Side-chain changes in a nanobody against a bacterial DUF4440 domain-containing protein

Target sequence: MEISRKDRETLERLEQELWDSDIDKERLQELLADDFFEFGRSGRVWYRENTLATTRQKKDTLSPLPELHIRLLDENIAQVTYDSAFSYDGIVEHTHRNSIWSRTTNGWELRFHQGTPFSLPPENQE

Starting nanobody, numbered sequentially: QVQLQESGGGLVQAGGSLRLSCAASAATVRNYDMGWYRQAPGKERAAAAAAIGGDRTYAADSVKGRFTISRDNAKNTVYLQMNSLKPEDTAVYYCAASGPLGLDGRYWGQGTQVTVSS

In silico complex, binder last:
């Protein structure tokens, strides 16, 4: 099943919005499904309430997000994958990322996010 | 911005103990995974020694049984109790915090030196 250009562009914008340090809590509530949860880079499971409770702060990023790979798993289910390279206090951290979005009558909602940390090999750090 | 300040490092003889403290500001430690990382002399990266998130703790195999991480939410502080210290525990110890999506990077303290002499 091939994703439409409109849906691809929508999901690219929505994924970028998750990393916007200026996103307000009401907007984040609209994006997160009621049963949202995530596997954090530490291996901790974060539930919707945890994600909503954390105060957003400016961070060094390599914004915009890198090229996102987006595919439909079903008519109303999309998977977004990418590698992030975010800088935290001068240290760049690399993460394989996976987001599952579901389409609802009110638009796309995030069901699941996962970050898996990784290290670049020394020869490939350029 | 989350700010972390370590204290309690120093010089100690092998077999001794130290307690490291990490005070947080601009963040509530209860809402973050908190960890202690250490970078031994000559290593490129700090390695995880212990972590606490929610009700769970972790300790690396090399320090298991000797190091205990704990959290005092009222003081917004995380501790690392280090017992039976060995010369190979010599390192700069860093407190770090990691949050959920949008904040799941790692925020580091400045580090505190622990030196274990034989």
């Amino acid at each position: 099943m091939e994703i439409s250009r409109k849906d691809r562009e929508t999901l690219e914008r929505l994924e970028q919005e998750l990393w916007d340090s200026d996103i307000d809590k009401e907007r984040l509530q609209e994006l997160l499904a009621d049963d949202f949860f995530e596997f954090g880079r530490s291996g901790r499971v974060w539930y919707r309430e945890n994600t909503l409770a954390t105060t957003r702060q400016k961070k060094d990023t390599l914004s915009p997000l890198p090229e996102l790979h987006i595919r439909l798993l079903d008519e109303n289910i999309a998977q977004v994958t990418y590698d992030s390279a975010f800088s935290y206090d001068g240290i760049v951290e690399h993460t394989h990322r996976n987001s599952i979005w579901s389409r609802t009558t009110n638009g796309w909602e995030l069901r699941f996010h996962q970050g898996t940390p990784f290290s670049l090999p020394p020869e490939n750090q350029e | 911005q989350v700010q972390l300040q370590e204290s309690g490092g120093g010089l100690v003889q092998a077999g001794g103990s130290l307690r490291l403290s990490c005070a947080a500001s601009a963040a509530t430690v209860r809402n973050y995974d908190m960890g202690w990382y250490r970078q031994a002399p000559g290593k490129e990266r700090a390695a995880a020694a212990a972590a606490i998130g929610g009700d769970r703790t972790y300790a690396a195999d090399s320090v298991k049984g000797r190091f205990t991480i704990s959290r005092d939410n009222a003081k917004n502080t995380v501790y690392l109790q280090m017992n039976s210290l060995k010369p190979e525990d010599t390192a700069v110890y860093y407190c770090a915090a990691s949050g959920p999506l949008g904040l799941d990077g790692r925020y580091w303290g400045q580090g505190t030196q622990v030196t274990v002499s034989s």

All structures and binding changes described here were predicted by computation, not measured.

The first variant carried N31R in CDR1 and was predicted to diminish binding. The binder's N31 had only grazed target W46 and T54. With arginine there, the complex could not be modelled reliably, so the cause was unclear. The starting nanobody remained the template, the best design so far on which each variant was built.

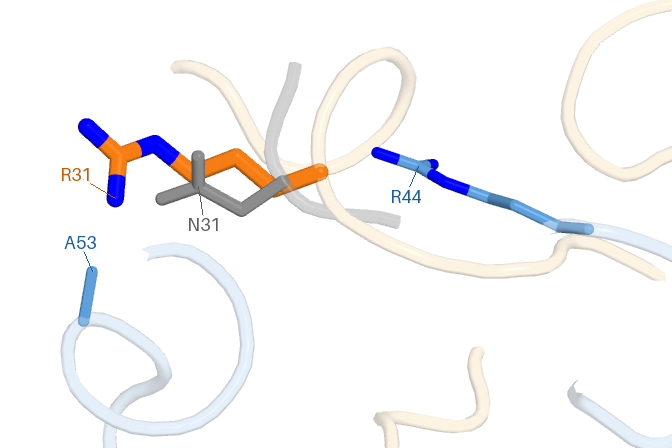
N31R beside target R44 and A53, with the old side chain gray, the new one orange and target residues blue. The close-ups each come from a single predicted structure, whose polar contacts are dashed; the text counts only contacts that most of the models share.

R106S, in CDR3, was predicted to diminish binding. The binder's R106 had formed a salt bridge with target E93, despite lying near the target's positively charged R41. Losing that bridge may have mattered, but the variant gave no dependable structure to check, and it was dropped.

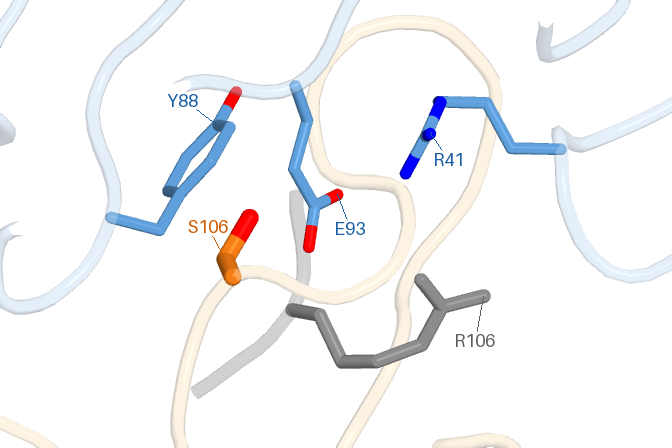
R106S laid onto the template's pose, with target R41, Y88 and E93.

The CDR1 change R30S was predicted to boost binding greatly. The arginine had made little contact with target R44, whereas the serine residue formed a backbone hydrogen bond to it. The binder's N31 also gained packing and a hydrogen bond with target N50. Removing a positive charge near another plausibly let the loop settle closer. This variant became the template.

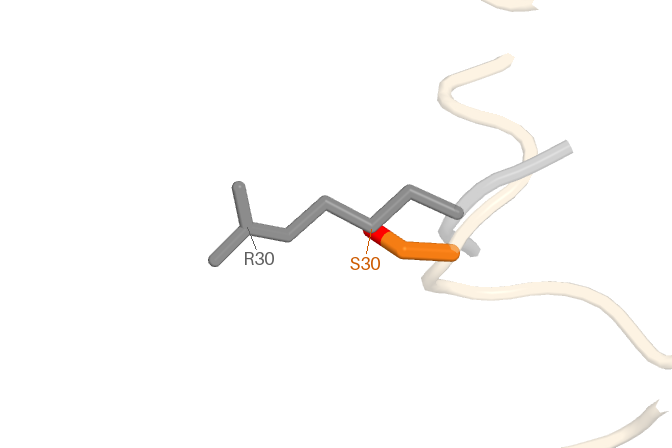
R30S, with no target residue near enough to be drawn.

Together, G102L, L103M and Y107F in CDR3 were predicted to boost binding. Where glycine had made only light contact, L102 packed against target F36, L110 and H113 and formed backbone hydrogen bonds to target E38 and R56. M103 kept leucine's contact with target R56 and exchanged target T54 for L28, T51 and T55. The ring at binder position 107 moved from target K59 to Q57. The pose shifted and the newly gained CDR1 contacts disappeared. No single change could be credited, and all three entered the template.

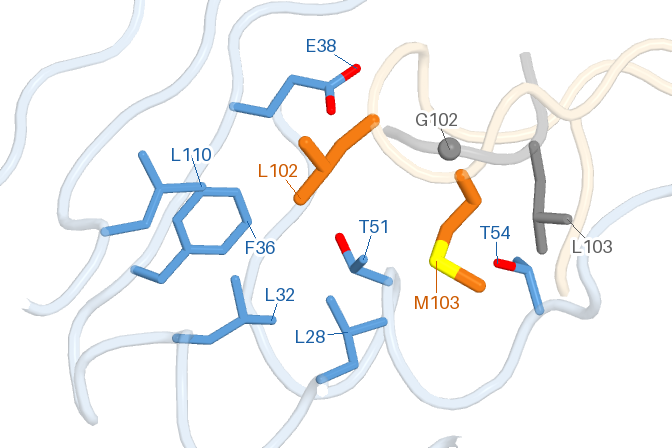
G102L and L103M among target residues including L28, F36, T51 and L110.

The reversion L102G was predicted to boost binding. It gave up leucine's packing, leaving glycine just brushing target L18, W19 and R56. The pose shifted again, however, restoring backbone hydrogen bonds from binder S30 to target R44 and from binder V2 to target Q57. The leucine's local contacts had apparently come at the expense of the wider fit. The new template carried R30S, L103M and Y107F.

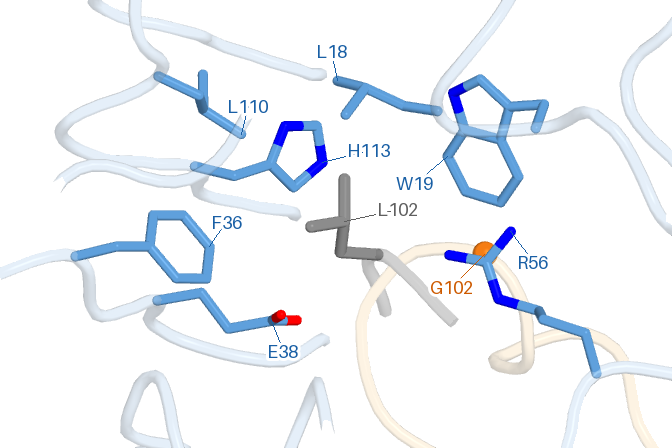
L102G with target residues including L18, W19, F36 and R56.

On this template, R106S was predicted to diminish binding. Serine hydrogen-bonded to target E93, but arginine's salt bridge to that residue was gone, as were its packing and backbone hydrogen bond with target Y88. A short, neutral side chain seemed a poor substitute for a long, charged one, and R106 stayed.

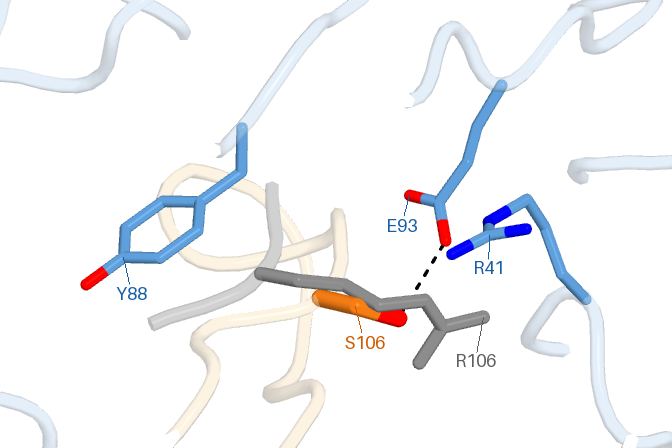
R106S with target R41, Y88 and E93.

G105N in CDR3 was predicted to diminish binding sharply. Glycine had lain lightly against target R41, K59, F86 and Y88, while asparagine merely skimmed target T55 and Q57. The binder's V2 lost its hold on target Q57, and its N31 lost a hydrogen bond to target N50. The loop may need glycine's small size or backbone freedom here. The template was kept.

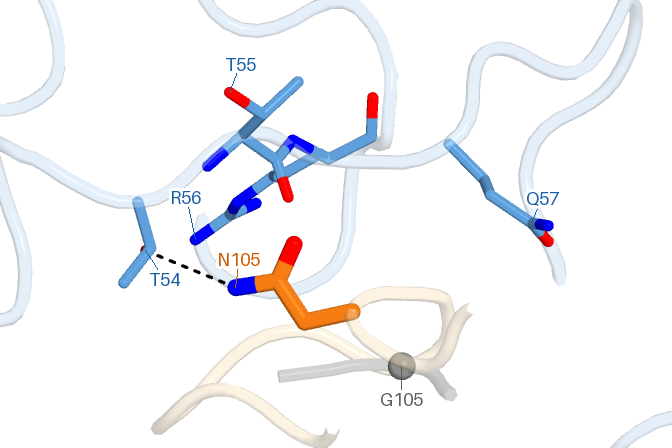
G105N near target T54, T55, R56 and Q57, with the old binder laid onto the new pose.

The next variant, R106T, was predicted to diminish binding. Like serine, threonine hydrogen-bonded to target E93 without replacing the salt bridge or arginine's packing against target Y88. This again suggested that reach and charge outweighed any repulsion from target R41, and arginine was retained.

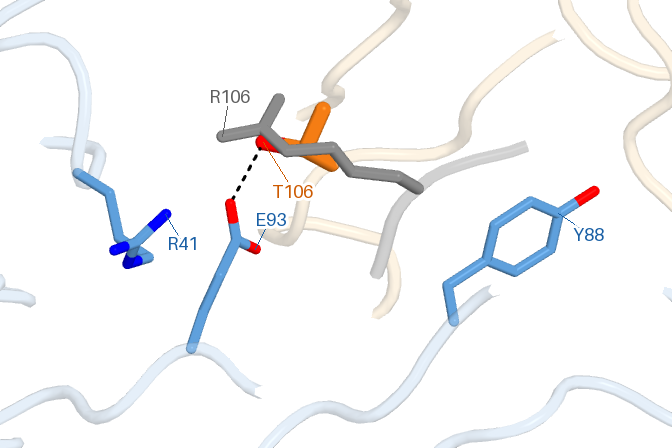
R106T with target R41, Y88 and E93.

With P100G in CDR3, binding was predicted to diminish greatly. The proline ring had rested against target W46, T51 and T54, whereas glycine hardly reached target E38 and W46. Proline both offers a nonpolar surface and stiffens a loop, so the change probably cost packing and shape together. It was not carried forward.

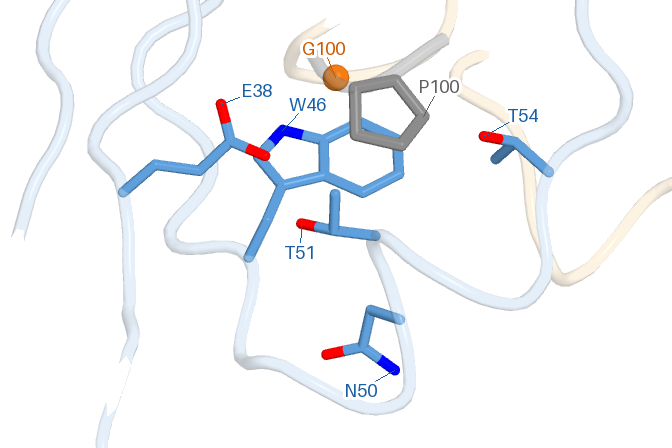
P100G with target E38, W46, N50, T51 and T54.

M103G was predicted to leave binding about the same. Methionine's packing against target R56 and Q57 gave way to faint contacts, and the binder's V2 moved from target Q57 to T55. New contacts, from binder Q1 to target K58 and from binder A26 to target T55, may have compensated. The template kept M103, although its side chain appeared dispensable.

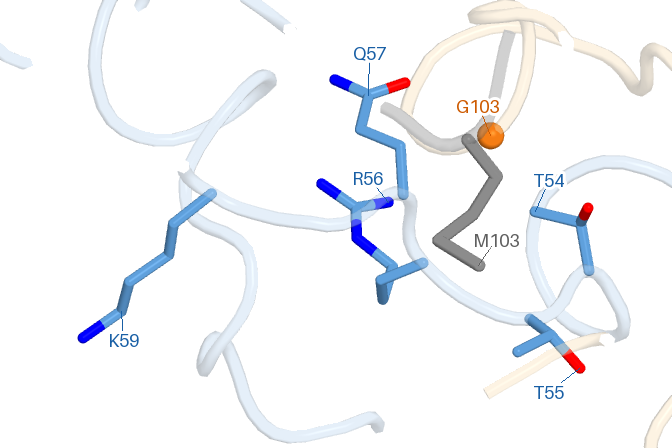
M103G with target T54, T55, R56, Q57 and K59.

L101G, also in CDR3, was predicted to diminish binding severely. Leucine had nestled against target L18, W19 and H113, with backbone hydrogen bonds to target E38 and R56. Glycine made only a backbone hydrogen bond to target R97, and the pose shifted. The leucine likely served as a hydrophobic anchor, and it stayed in the template.

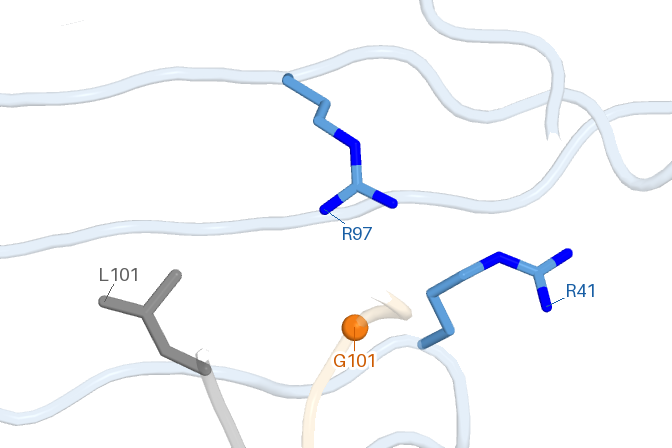
L101G near target R41 and R97, with the old binder laid onto the new pose.

A variant combining G54D in CDR2 with P100G and F107Y was predicted to diminish binding greatly. The binder's D54 found no stable partner, G100 lacked proline's packing, and Y107 only grazed target Q57, where phenylalanine had packed against target Q57 and K59. P100G had been very costly alone and could have sufficed, so the effects of the other changes were unresolved. None was kept.

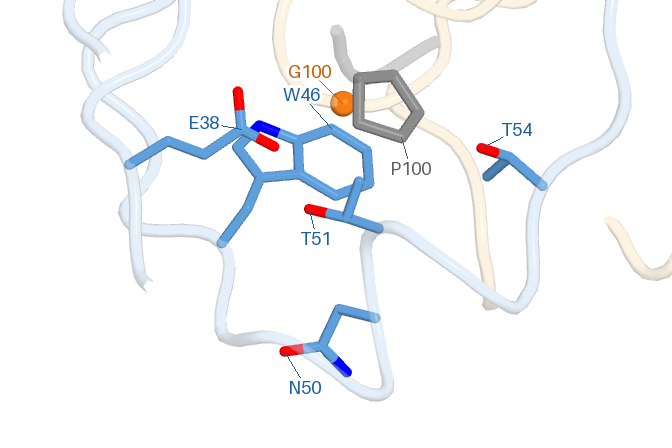
P100G in the combined variant, with target E38, W46, N50, T51 and T54.

G102N was predicted to diminish binding. Asparagine added packing against target W19 and a hydrogen bond to target R56, yet the binder's S30 and N31 lost hydrogen bonds to target R44 and N50. As with leucine at this position, a local gain seemed to disturb CDR1. Glycine remained.

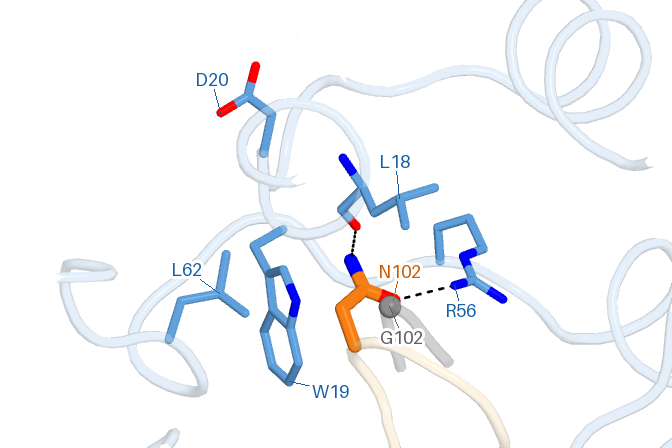
G102N with target L18, W19, D20, R56 and L62.

Made together, N31D, G99L and F107L were predicted to diminish binding sharply. In the template, N31 had hydrogen-bonded to target W46 and N50, G99 had lightly touched target W46, and F107 had lain against target Q57 and K59. No trustworthy pose emerged, so contacts could not show which change was responsible. The variant was set aside.

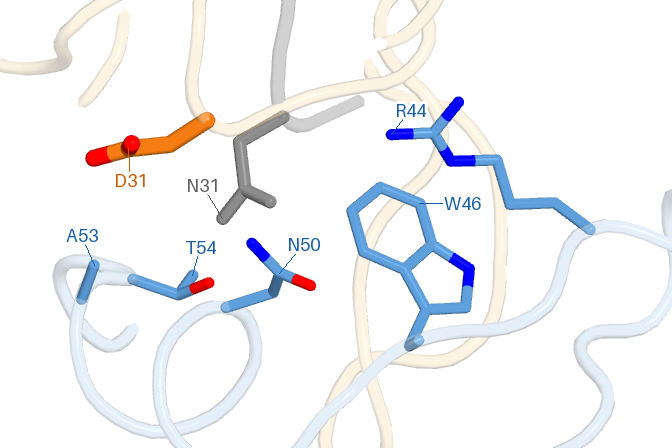
N31D with target R44, W46, N50, A53 and T54.

For G53S in CDR2 with P100G and G102D, binding was predicted to diminish greatly. The binder's G53 and G102 had made only marginal contacts, and the variant could not be placed on the target with confidence. Losing the proline's packing was a plausible contributor, but the individual effects could not be separated. The template stood.

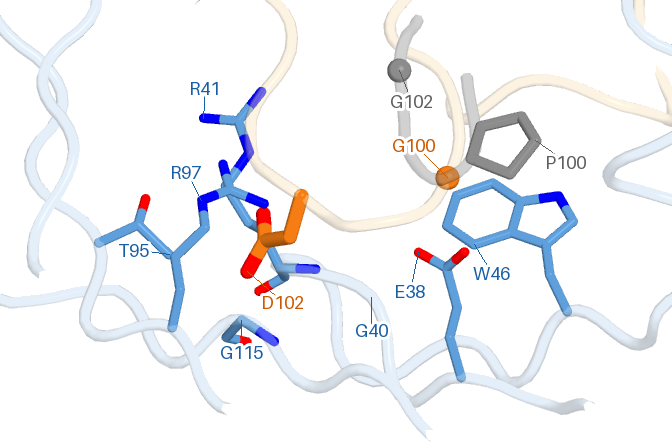
G102D and P100G laid onto the template's pose, with target residues including E38, R41, W46 and R97.

The combination of N31Y, D104L and F107W was predicted to diminish binding severely. Y31 packed against target A53 in place of asparagine's hydrogen bonds. L104 kept contact with target W19 and reached target K59, L62 and F86, but forfeited aspartate's salt bridges to target R41 and R97. W107 packed against target Q57 but no longer K59. Trading polar pairings for bulk may explain the result, though no change was tested alone, and none was adopted.

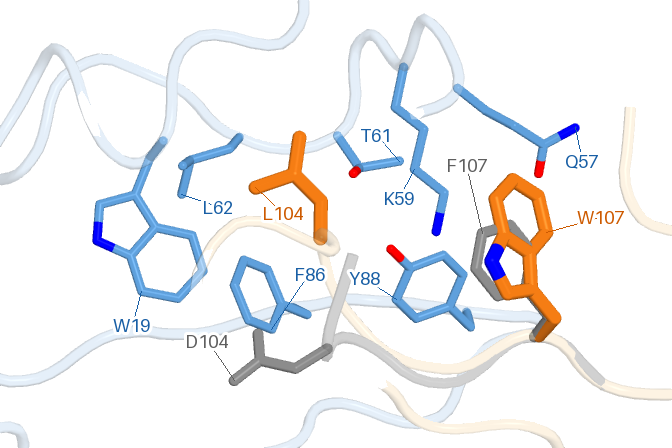
D104L and F107W near target residues including W19, Q57, K59 and F86, with the old binder laid onto the new pose.

The best design overall carried R30S, L103M and Y107F. Its interface was modelled with confidence, and together these changes were predicted to boost binding greatly over the start.

Final nanobody: QVQLQESGGGLVQAGGSLRLSCAASAATVSNYDMGWYRQAPGKERAAAAAAIGGDRTYAADSVKGRFTISRDNAKNTVYLQMNSLKPEDTAVYYCAASGPLGMDGRFWGQGTQVTVSS

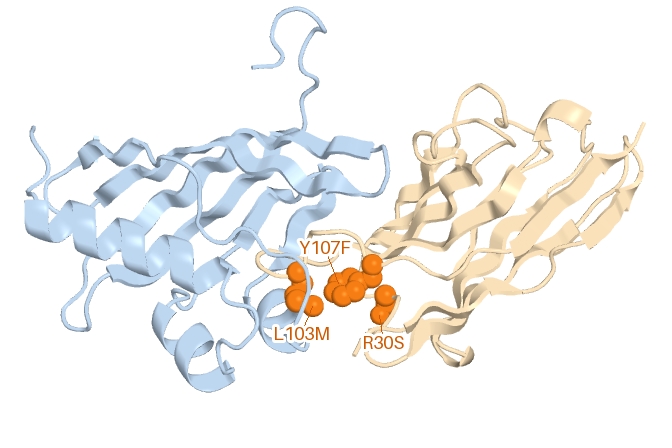
The final complex, with the target pale blue, the binder pale orange and the side chains that differ from the start as orange spheres.

Against this target, the predictions favored a binder anchored by CDR3, with proline at 100 against target W46, T51 and T54, leucine at 101 against target L18, W19 and H113, and arginine at 106 reaching target Y88 and E93. In CDR1 they favored a small, neutral serine over arginine at 30, near target R44, and a hydrogen-bonding asparagine at 31. The modelled interface also paired binder D33 with target R44, and binder D104 with target R41 and R97, though neither aspartate was changed alone. Methionine at 103 and phenylalanine at 107 were favored as a pair, but 103 tolerated glycine.

The predictions argued against stripping the side chains from binder positions 100 and 101, shortening R106, or replacing the glycines at 102 and 105. At 102 in particular, added local contacts came with the loss of hydrogen bonds elsewhere and weaker predicted binding.